The binder covered a two-part surface on barstar, the barnase inhibitor, here from Pseudonocardiaceae: a largely acidic N-terminal helix and the neighbouring edge of the C-terminal strand. This 66-residue minibinder laid its own strand along that edge and set its first and third helices against the target helix.

Target sequence: MPADDQVDAVVDEVKARGAFPHVLDGSQVRDKVGALEAISAALSFPDYFGGNLDALYDCLRDLSWLQAGEHVLIWVGAEGLRAADPKAFSAIEGTLRDACEAANVARPLSVVFTD

Starting binder: VRIRVIGNESPAENRLIEKAIILIYYYKKAKKNGKSTKKLKKKIKKAAKKLKSTKKKAFYLRVIAQ

Backbone model:
């Protein structure tokens, strides 16, 4: 399945089940700082976002600035960061997983990685 | 080429969602190209019936009902 078609398939599925897709273009993401900025942009984090993993976790569990309902972060090209900075990728992935597993009844979070 | 889901669902549910997304992609491609969709419809129906999520199940079944 071509990469662009993967993204379209995921976005279509998310929208069709009534969730809100947030696409993160990972093509230029090479380190932790870049990844945190890209996540912040994709999910419209407020200006007080501190740019670290603890702040990321807190924002991911909050999402009160977004509409009620399920939100899906779609990270396109995540392999780029994994290859360039595997420690950063592992730490961010762990934070994303922890936030998804934390109950947020009003705004559940899911993450989809595409190639 | 891969889709991987981390979500608020169980790992088993996430694996089913990954399969369903890929199957629906190929189903739409086959339909657009005028090719047989019979095997793909069967696979999508099987995957959808295993899902706990009623929203996702309804969506996947609706896709193949067209």
């Amino acid at each position: 399945m071509p990469a662009d078609d993967q993204v379209d398939a995921v976005v279509d599925e998310v929208k069709a089940r009534g969730a809100f897709p947030h696409v993160l273009d990972g093509s230029q993401v090479r380190d932790k700082v870049g990844a945190l900025e890209a996540i912040s942009a994709a999910l419209s984090f407020p200006d007080y976002f501190g740019g670290n993993l603890d702040a990321l976790y807190d924002c991911l569990r909050d999402l009160s600035w977004l509409q009620a309902g399920e939100h899906v972060l779609i990270w396109v090209g995540a392999e780029g960061l994994r290859a360039a900075d595997p420690k950063a990728f592992s730490a961010i992935e762990g934070t994303l997983r922890d936030a998804c597993e934390a109950a947020n009844v009003a705004r559940p979070l899911s993450v989809v990685f595409t190639d | 080429v891969r889709i991987r889901v981390i979500g608020n669902e169980s790992p088993a549910e996430n694996r089913l969602i990954e399969k369903a997304i890929i199957l629906i992609y190929y189903y739409k491609k086959a339909k657009k190209n005028g090719k047989s969709t019979k095997k793909l419809k069967k696979k999508i129906k099987k995957a959808a019936k295993k899902l706990k999520s009623t929203k996702k199940k309804a969506f996947y079944l609706r896709v193949i009902a067209q």

Every structure and binding outcome described here was computed, not measured. Each trial altered the baseline, the best design up to that point, and substitutions were carried forward only when the variant ranked higher.

## Trial 1: Y60F

The predicted outcome of Y60F was a loss of binding. Y60, on the binder's third helix, had rested against target E13 and hydrogen-bonded to it. Phenylalanine lacks the hydroxyl, which probably mattered, although the variant could not be placed reliably on the target.

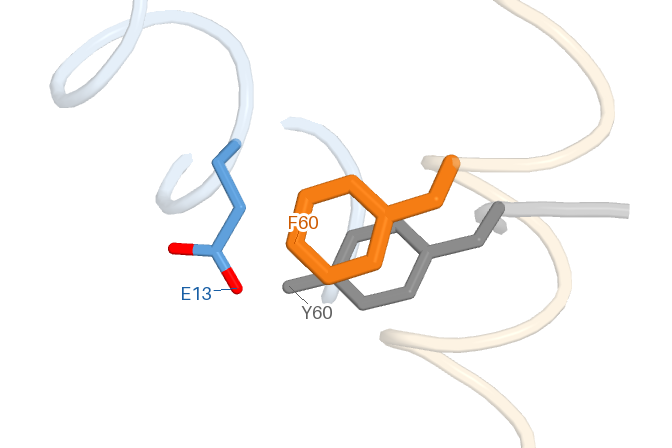
Y60F beside target E13, with the old side chain in gray, the new one in orange and the target residue in blue. Only one of the repeated predictions is pictured each time, with dashes for its possible hydrogen bonds; the text counts only contacts that most of the models share.

## Trial 2: R4K, Y25R and K56E

Modelling indicated that R4K, Y25R and K56E together weakened the interface. In the baseline, R4 formed a salt bridge with target E93, Y25 hydrogen-bonded to target D5, and K56 lay near target R17. The variant had no dependable binding geometry, and no single substitution could be blamed.

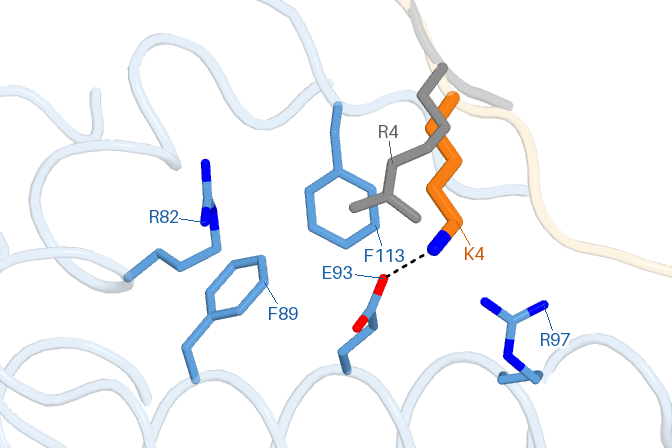
R4K among target R82, F89, E93, R97 and F113.

## Trial 3: I21L

In the I21L variant, the predicted interaction was preserved. On the binder's first helix, isoleucine had touched target A9, V10 and E13, whereas leucine kept only E13. Binder Y25 and Y26 also lost their hydrogen bonds to the target, so the contacts did not explain the tolerance.

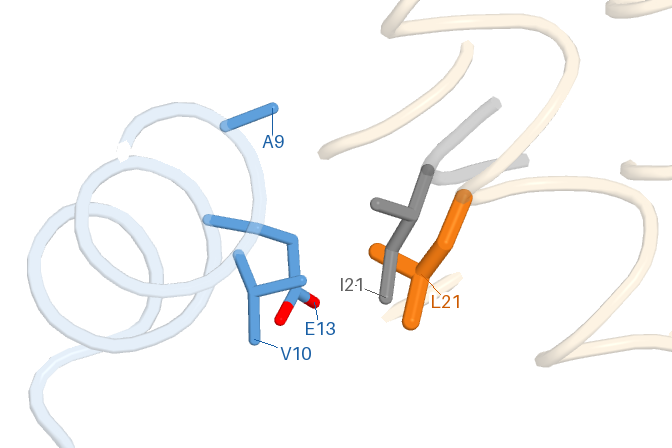
I21L facing target A9, V10 and E13.

## Trial 4: R4I

Introducing R4I brought a decline in predicted binding. From the binder strand, arginine had lain across target F113 and reached E93. A shorter, wholly nonpolar side chain may suit this partly charged site poorly, but the variant's placement was too uncertain to tell.

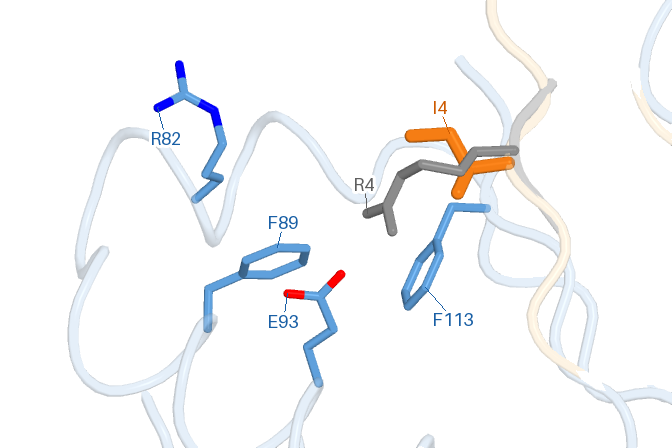
R4I with target R82, F89, E93 and F113.

## Trial 5: G7S

The computed outcome of G7S was a gain in binding, and it joined the baseline. Like glycine, serine only grazed the target around C100 and S110, while binder R2 lost its backbone hydrogen bond to target D115. The contacts gave no clear explanation, though serine may have restrained the loop following the strand.

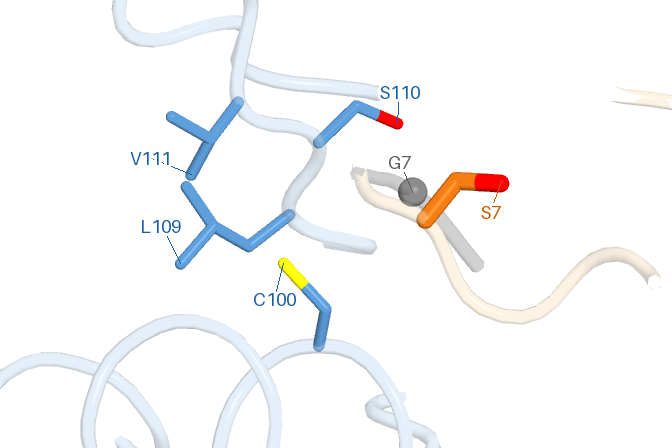
G7S near target C100, L109, S110 and V111.

## Trial 6: K56R

According to the model, K56R left the interface about as strong as before. Arginine added a salt bridge from the third helix to target E13 but stayed near the like charge of target R17. Binder I21 meanwhile lost contact with E13, possibly offsetting the bridge.

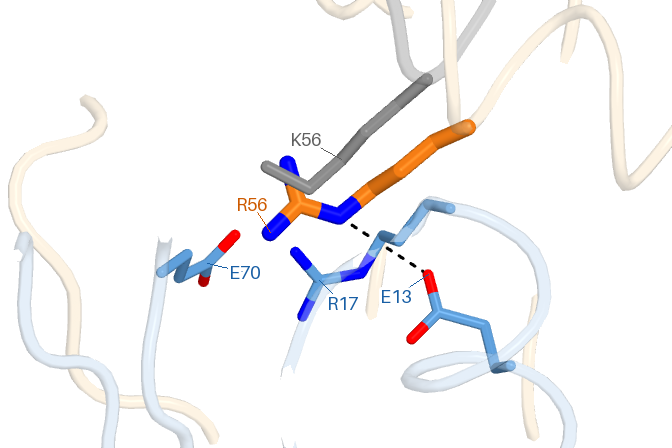
K56R with target E13, R17 and E70.

## Trial 7: I24L

In the I24L variant, the modelled interaction was strengthened, and the substitution was kept. Isoleucine had made no consistent target contact, whereas leucine reached A9 from the first helix. Its shape and greater helix propensity may both have helped. Elsewhere, binder R2 regained its backbone bond to target D115, while I21 withdrew from target A9 and E13.

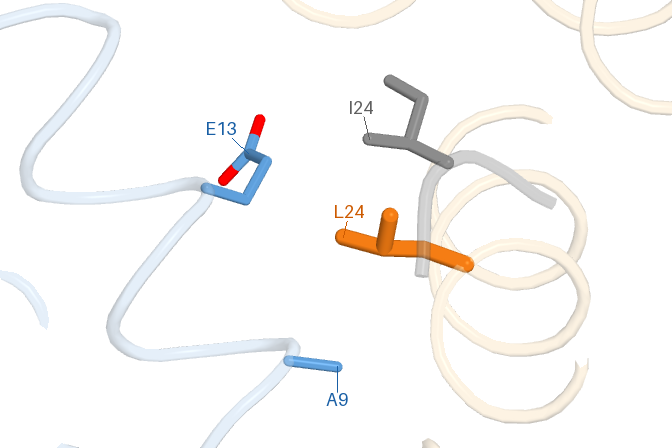
I24L beside target A9 and E13.

## Trial 8: R62F

Introducing R62F produced a steep decline in predicted binding. Arginine, on the third helix, had only brushed target A16, and phenylalanine found no lasting partner. Binder L24 and K28 both lost contact with target A9, suggesting an indirect effect on how the helices sat.

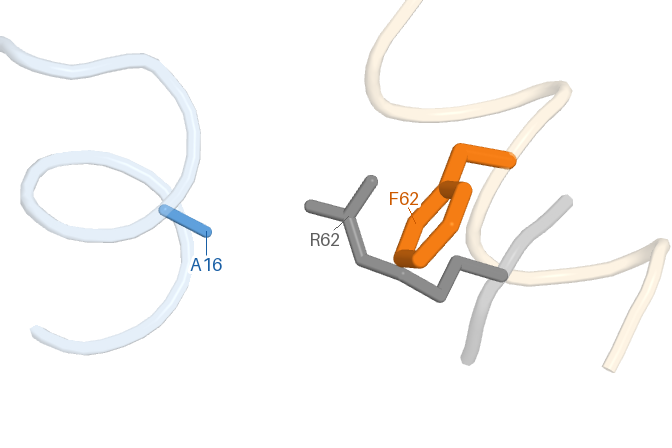
R62F near target A16.

## Trial 9: K56R

On the baseline now carrying L24, the outcome of K56R was a predicted gain in binding, and it was retained. Arginine again bridged to target E13 beside R17, this time displacing nothing. Binder I21 had already left E13, which may explain why the same bridge now paid off.

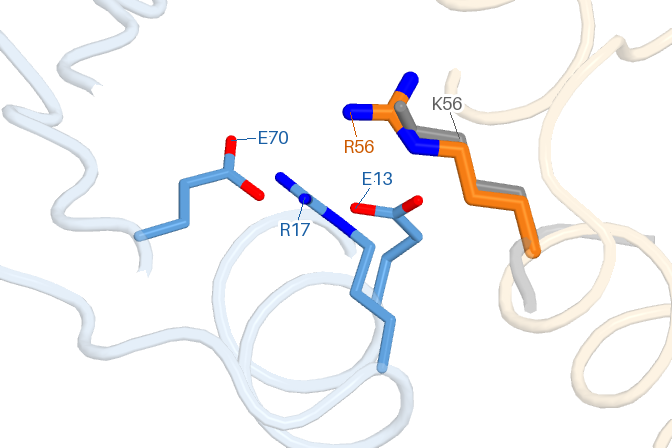
K56R alongside target E13, R17 and E70.

## Trial 10: K32R

The model showed K32R leaving the interface intact, without improving it. Either side chain formed a salt bridge from the first helix to target D5, so positive charge appeared sufficient.

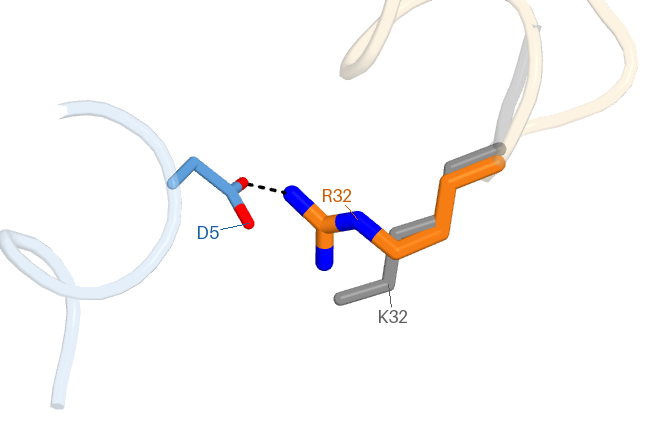
K32R opposite target D5.

## Trial 11: R2N

In the R2N variant, computed binding was preserved. This binder position held target D115 through a backbone-to-backbone hydrogen bond, which asparagine also supplied. Neighbouring I3 lost contact with target T114 at no evident cost.

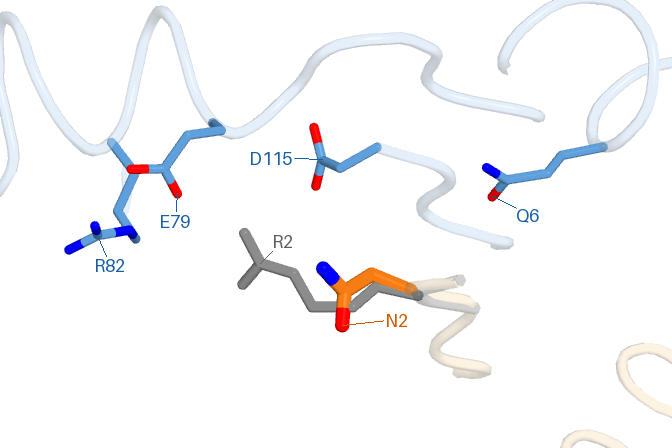
R2N with target Q6, E79, R82 and D115.

## Trial 12: N8R, I21L and K28R

Introducing N8R, I21L and K28R improved predicted binding, and all three entered the baseline. In the binder loop, R8 settled against target P108, where asparagine had merely skimmed C100. L21 kept target V10 and added E13, while R28 maintained lysine's contact with target A9 and salt bridge to D12. This trial could not apportion the credit.

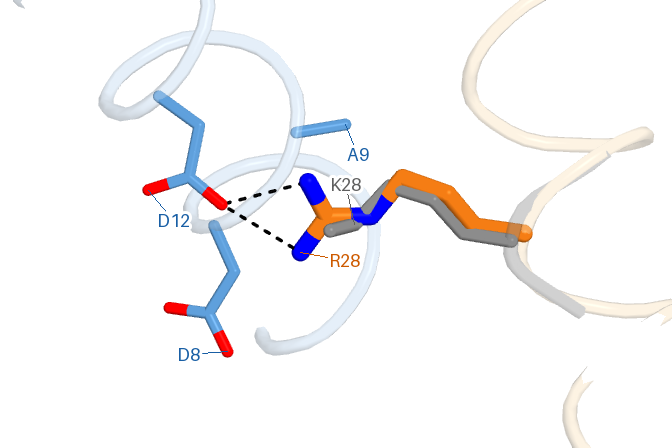
K28R beside target D8, A9 and D12.

## Trial 13: K32R

The outcome of K32R on this newer baseline was no real change in predicted binding. The salt bridge to target D5 persisted, and another appeared between binder R2 and target E79 without apparent benefit.

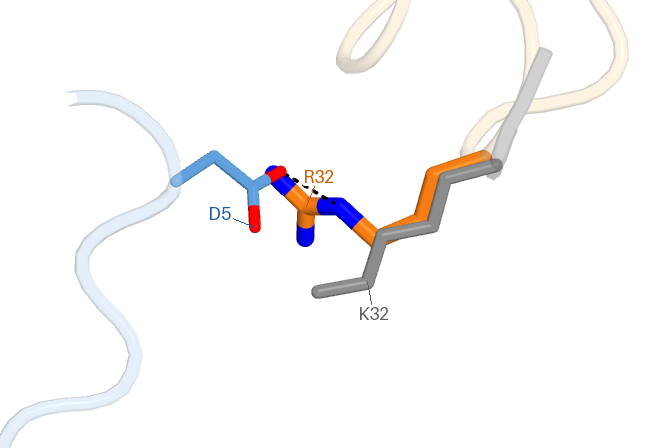
K32R next to target D5.

## Trial 14: F59K

Modelling indicated that F59K greatly weakened the interface. From the third helix, phenylalanine had covered target D12, E13 and A16. Lysine shifted toward R17 and hydrogen-bonded to the A16 backbone, while binder L21 and L24 lost target V10 and A9, respectively. Even on this acidic helix, a broad nonpolar ring seemed more valuable than another positive charge.

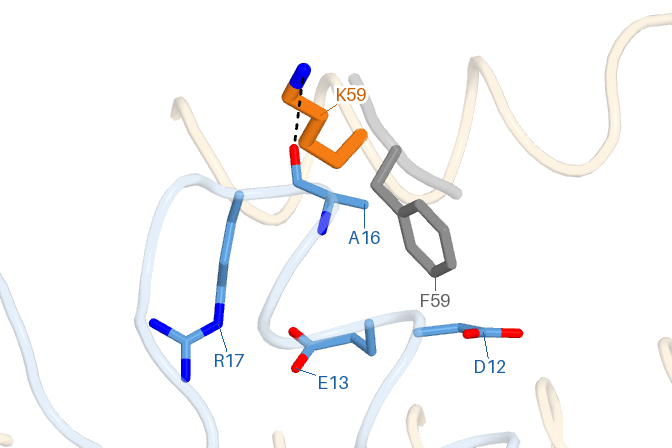
F59K against target D12, E13, A16 and R17.

## Trial 15: I6F

In the I6F variant, the predicted interaction held steady. Phenylalanine kept the strand's backbone bond to target V111 and its contacts with R97, C100 and F113, while spreading onto E93, L96 and V111. The wider footprint brought no advantage, perhaps because backbone pairing mattered most here.

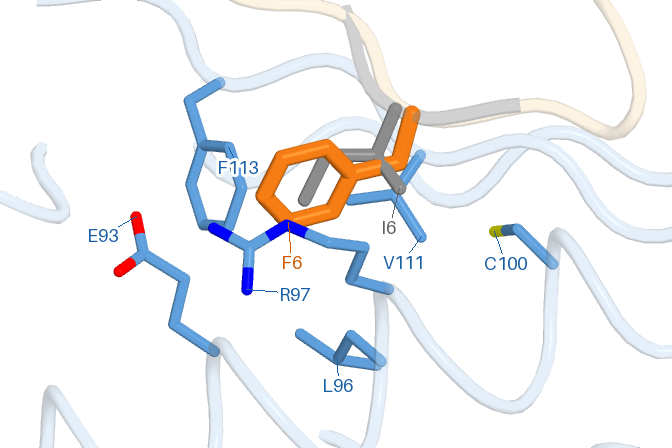
I6F among target E93, L96, R97, C100, V111 and F113.

## Trial 16: R2N, R4Y and I6V

Introducing R2N, R4Y and I6V gave no appreciable shift in computed binding. Y4 gave up the salt bridge to target E93 but replaced a like-charge approach to R97 with a hydrogen bond, possibly an even trade. V6 lost target F113, N2 still bonded to target D115, and the strand pairing survived.

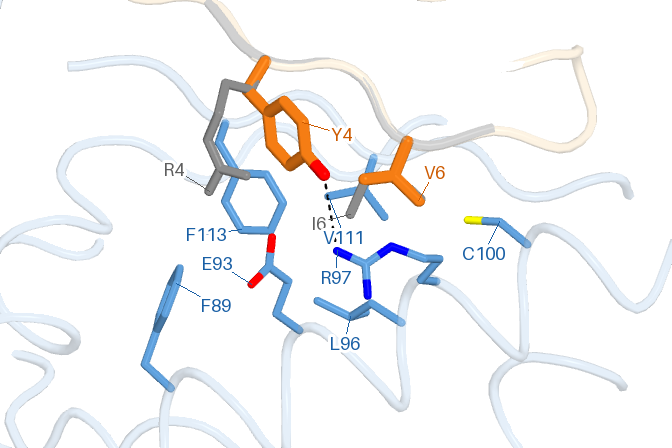
I6V and R4Y with target residues including E93, R97, C100 and F113.

## Trial 17: I6Y

The outcome of I6Y was essentially unchanged predicted binding. Tyrosine kept the backbone bond to target V111 and hydrogen-bonded to E93. Binder R4 lost its bridge to E93 but also its proximity to the positive target R97, so the changes may have cancelled.

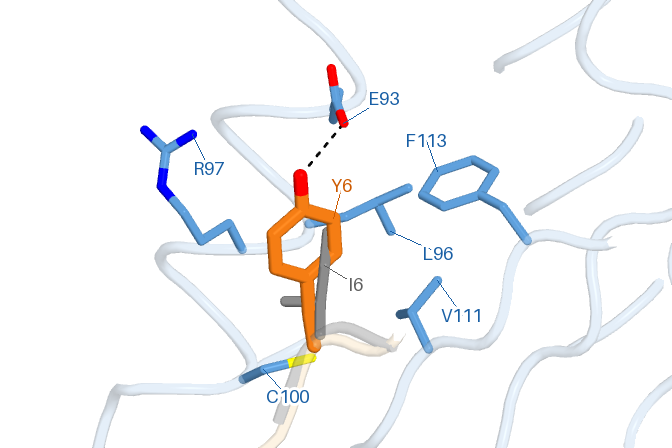
I6Y with target residues including E93, R97, V111 and F113.

## Trial 18: R8N

In the model, the reversion R8N left interface strength intact. Asparagine exchanged the contact with target P108 for a glancing one with C100. The gain in trial 12 therefore probably came from L21, R28 or both.

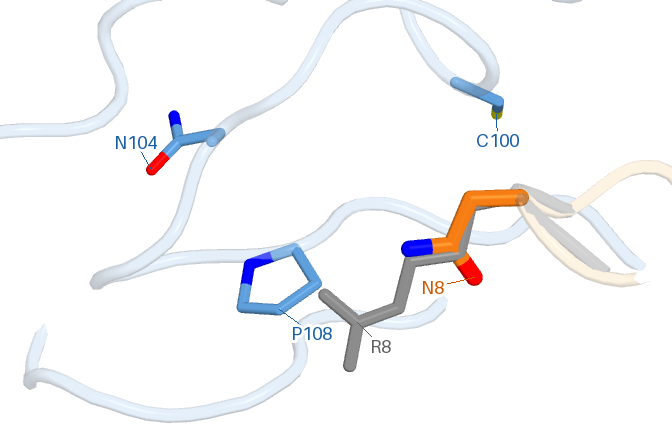
R8N near target C100, N104 and P108.

## Trial 19: S53D

In the S53D variant, the modelled interaction was preserved. This binder loop serine had no regular target partner, and aspartate only just reached target R17, forming no salt bridge despite the complementary charge.

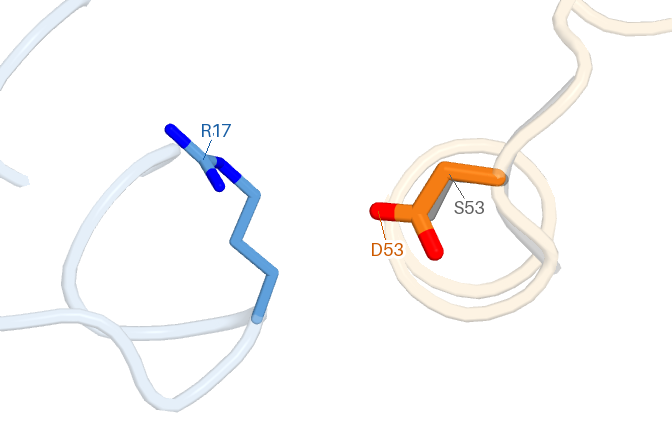
S53D near target R17.

## The best design and what the target favored

The trial 12 variant ranked best, with predicted binding far better than the start. It carried G7S, N8R, I21L, I24L, K28R and K56R.

Final binder: VRIRVISRESPAENRLIEKALILLYYYRKAKKNGKSTKKLKKKIKKAAKKLKSTKRKAFYLRVIAQ

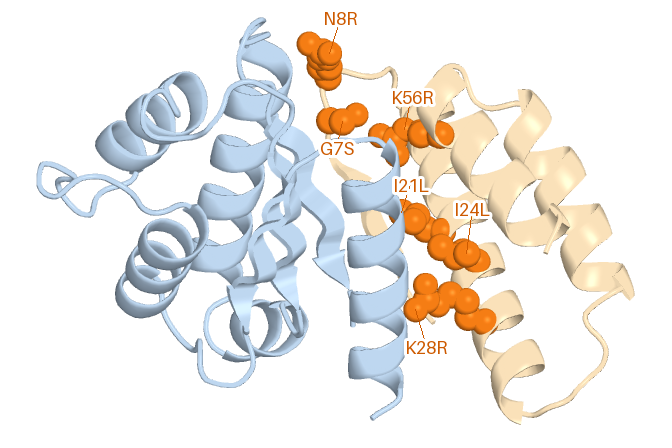
The final complex, with the target in pale blue, the binder in pale orange and side chains differing from the start as orange spheres.

Along the target's edge strand, the predictions favored backbone pairing of binder positions 2, 4 and 6 with target D115, F113 and V111. Side chains there had latitude: position 6 accepted branched or aromatic residues, and position 4 seemed to prefer a large, polar-tipped one, arginine or, in combination, tyrosine. Serine outranked glycine at 7.

Against the target helix, they favored nonpolar packing bordered by positive charge. That meant leucine at 24 on target A9, leucine or isoleucine at 21 on V10, phenylalanine at 59 across D12, E13 and A16, and tyrosine at 60 beside E13. Basic residues at 28 and 32 paired with target D12 and D5, and arginine at 56 with E13, although it helped only once L24 was present.

The substitutions to avoid, by these predictions, were above all F59K and R62F, followed by Y60F, R4I and the combination of R4K, Y25R and K56E. Extra contacts at the margins generally added little.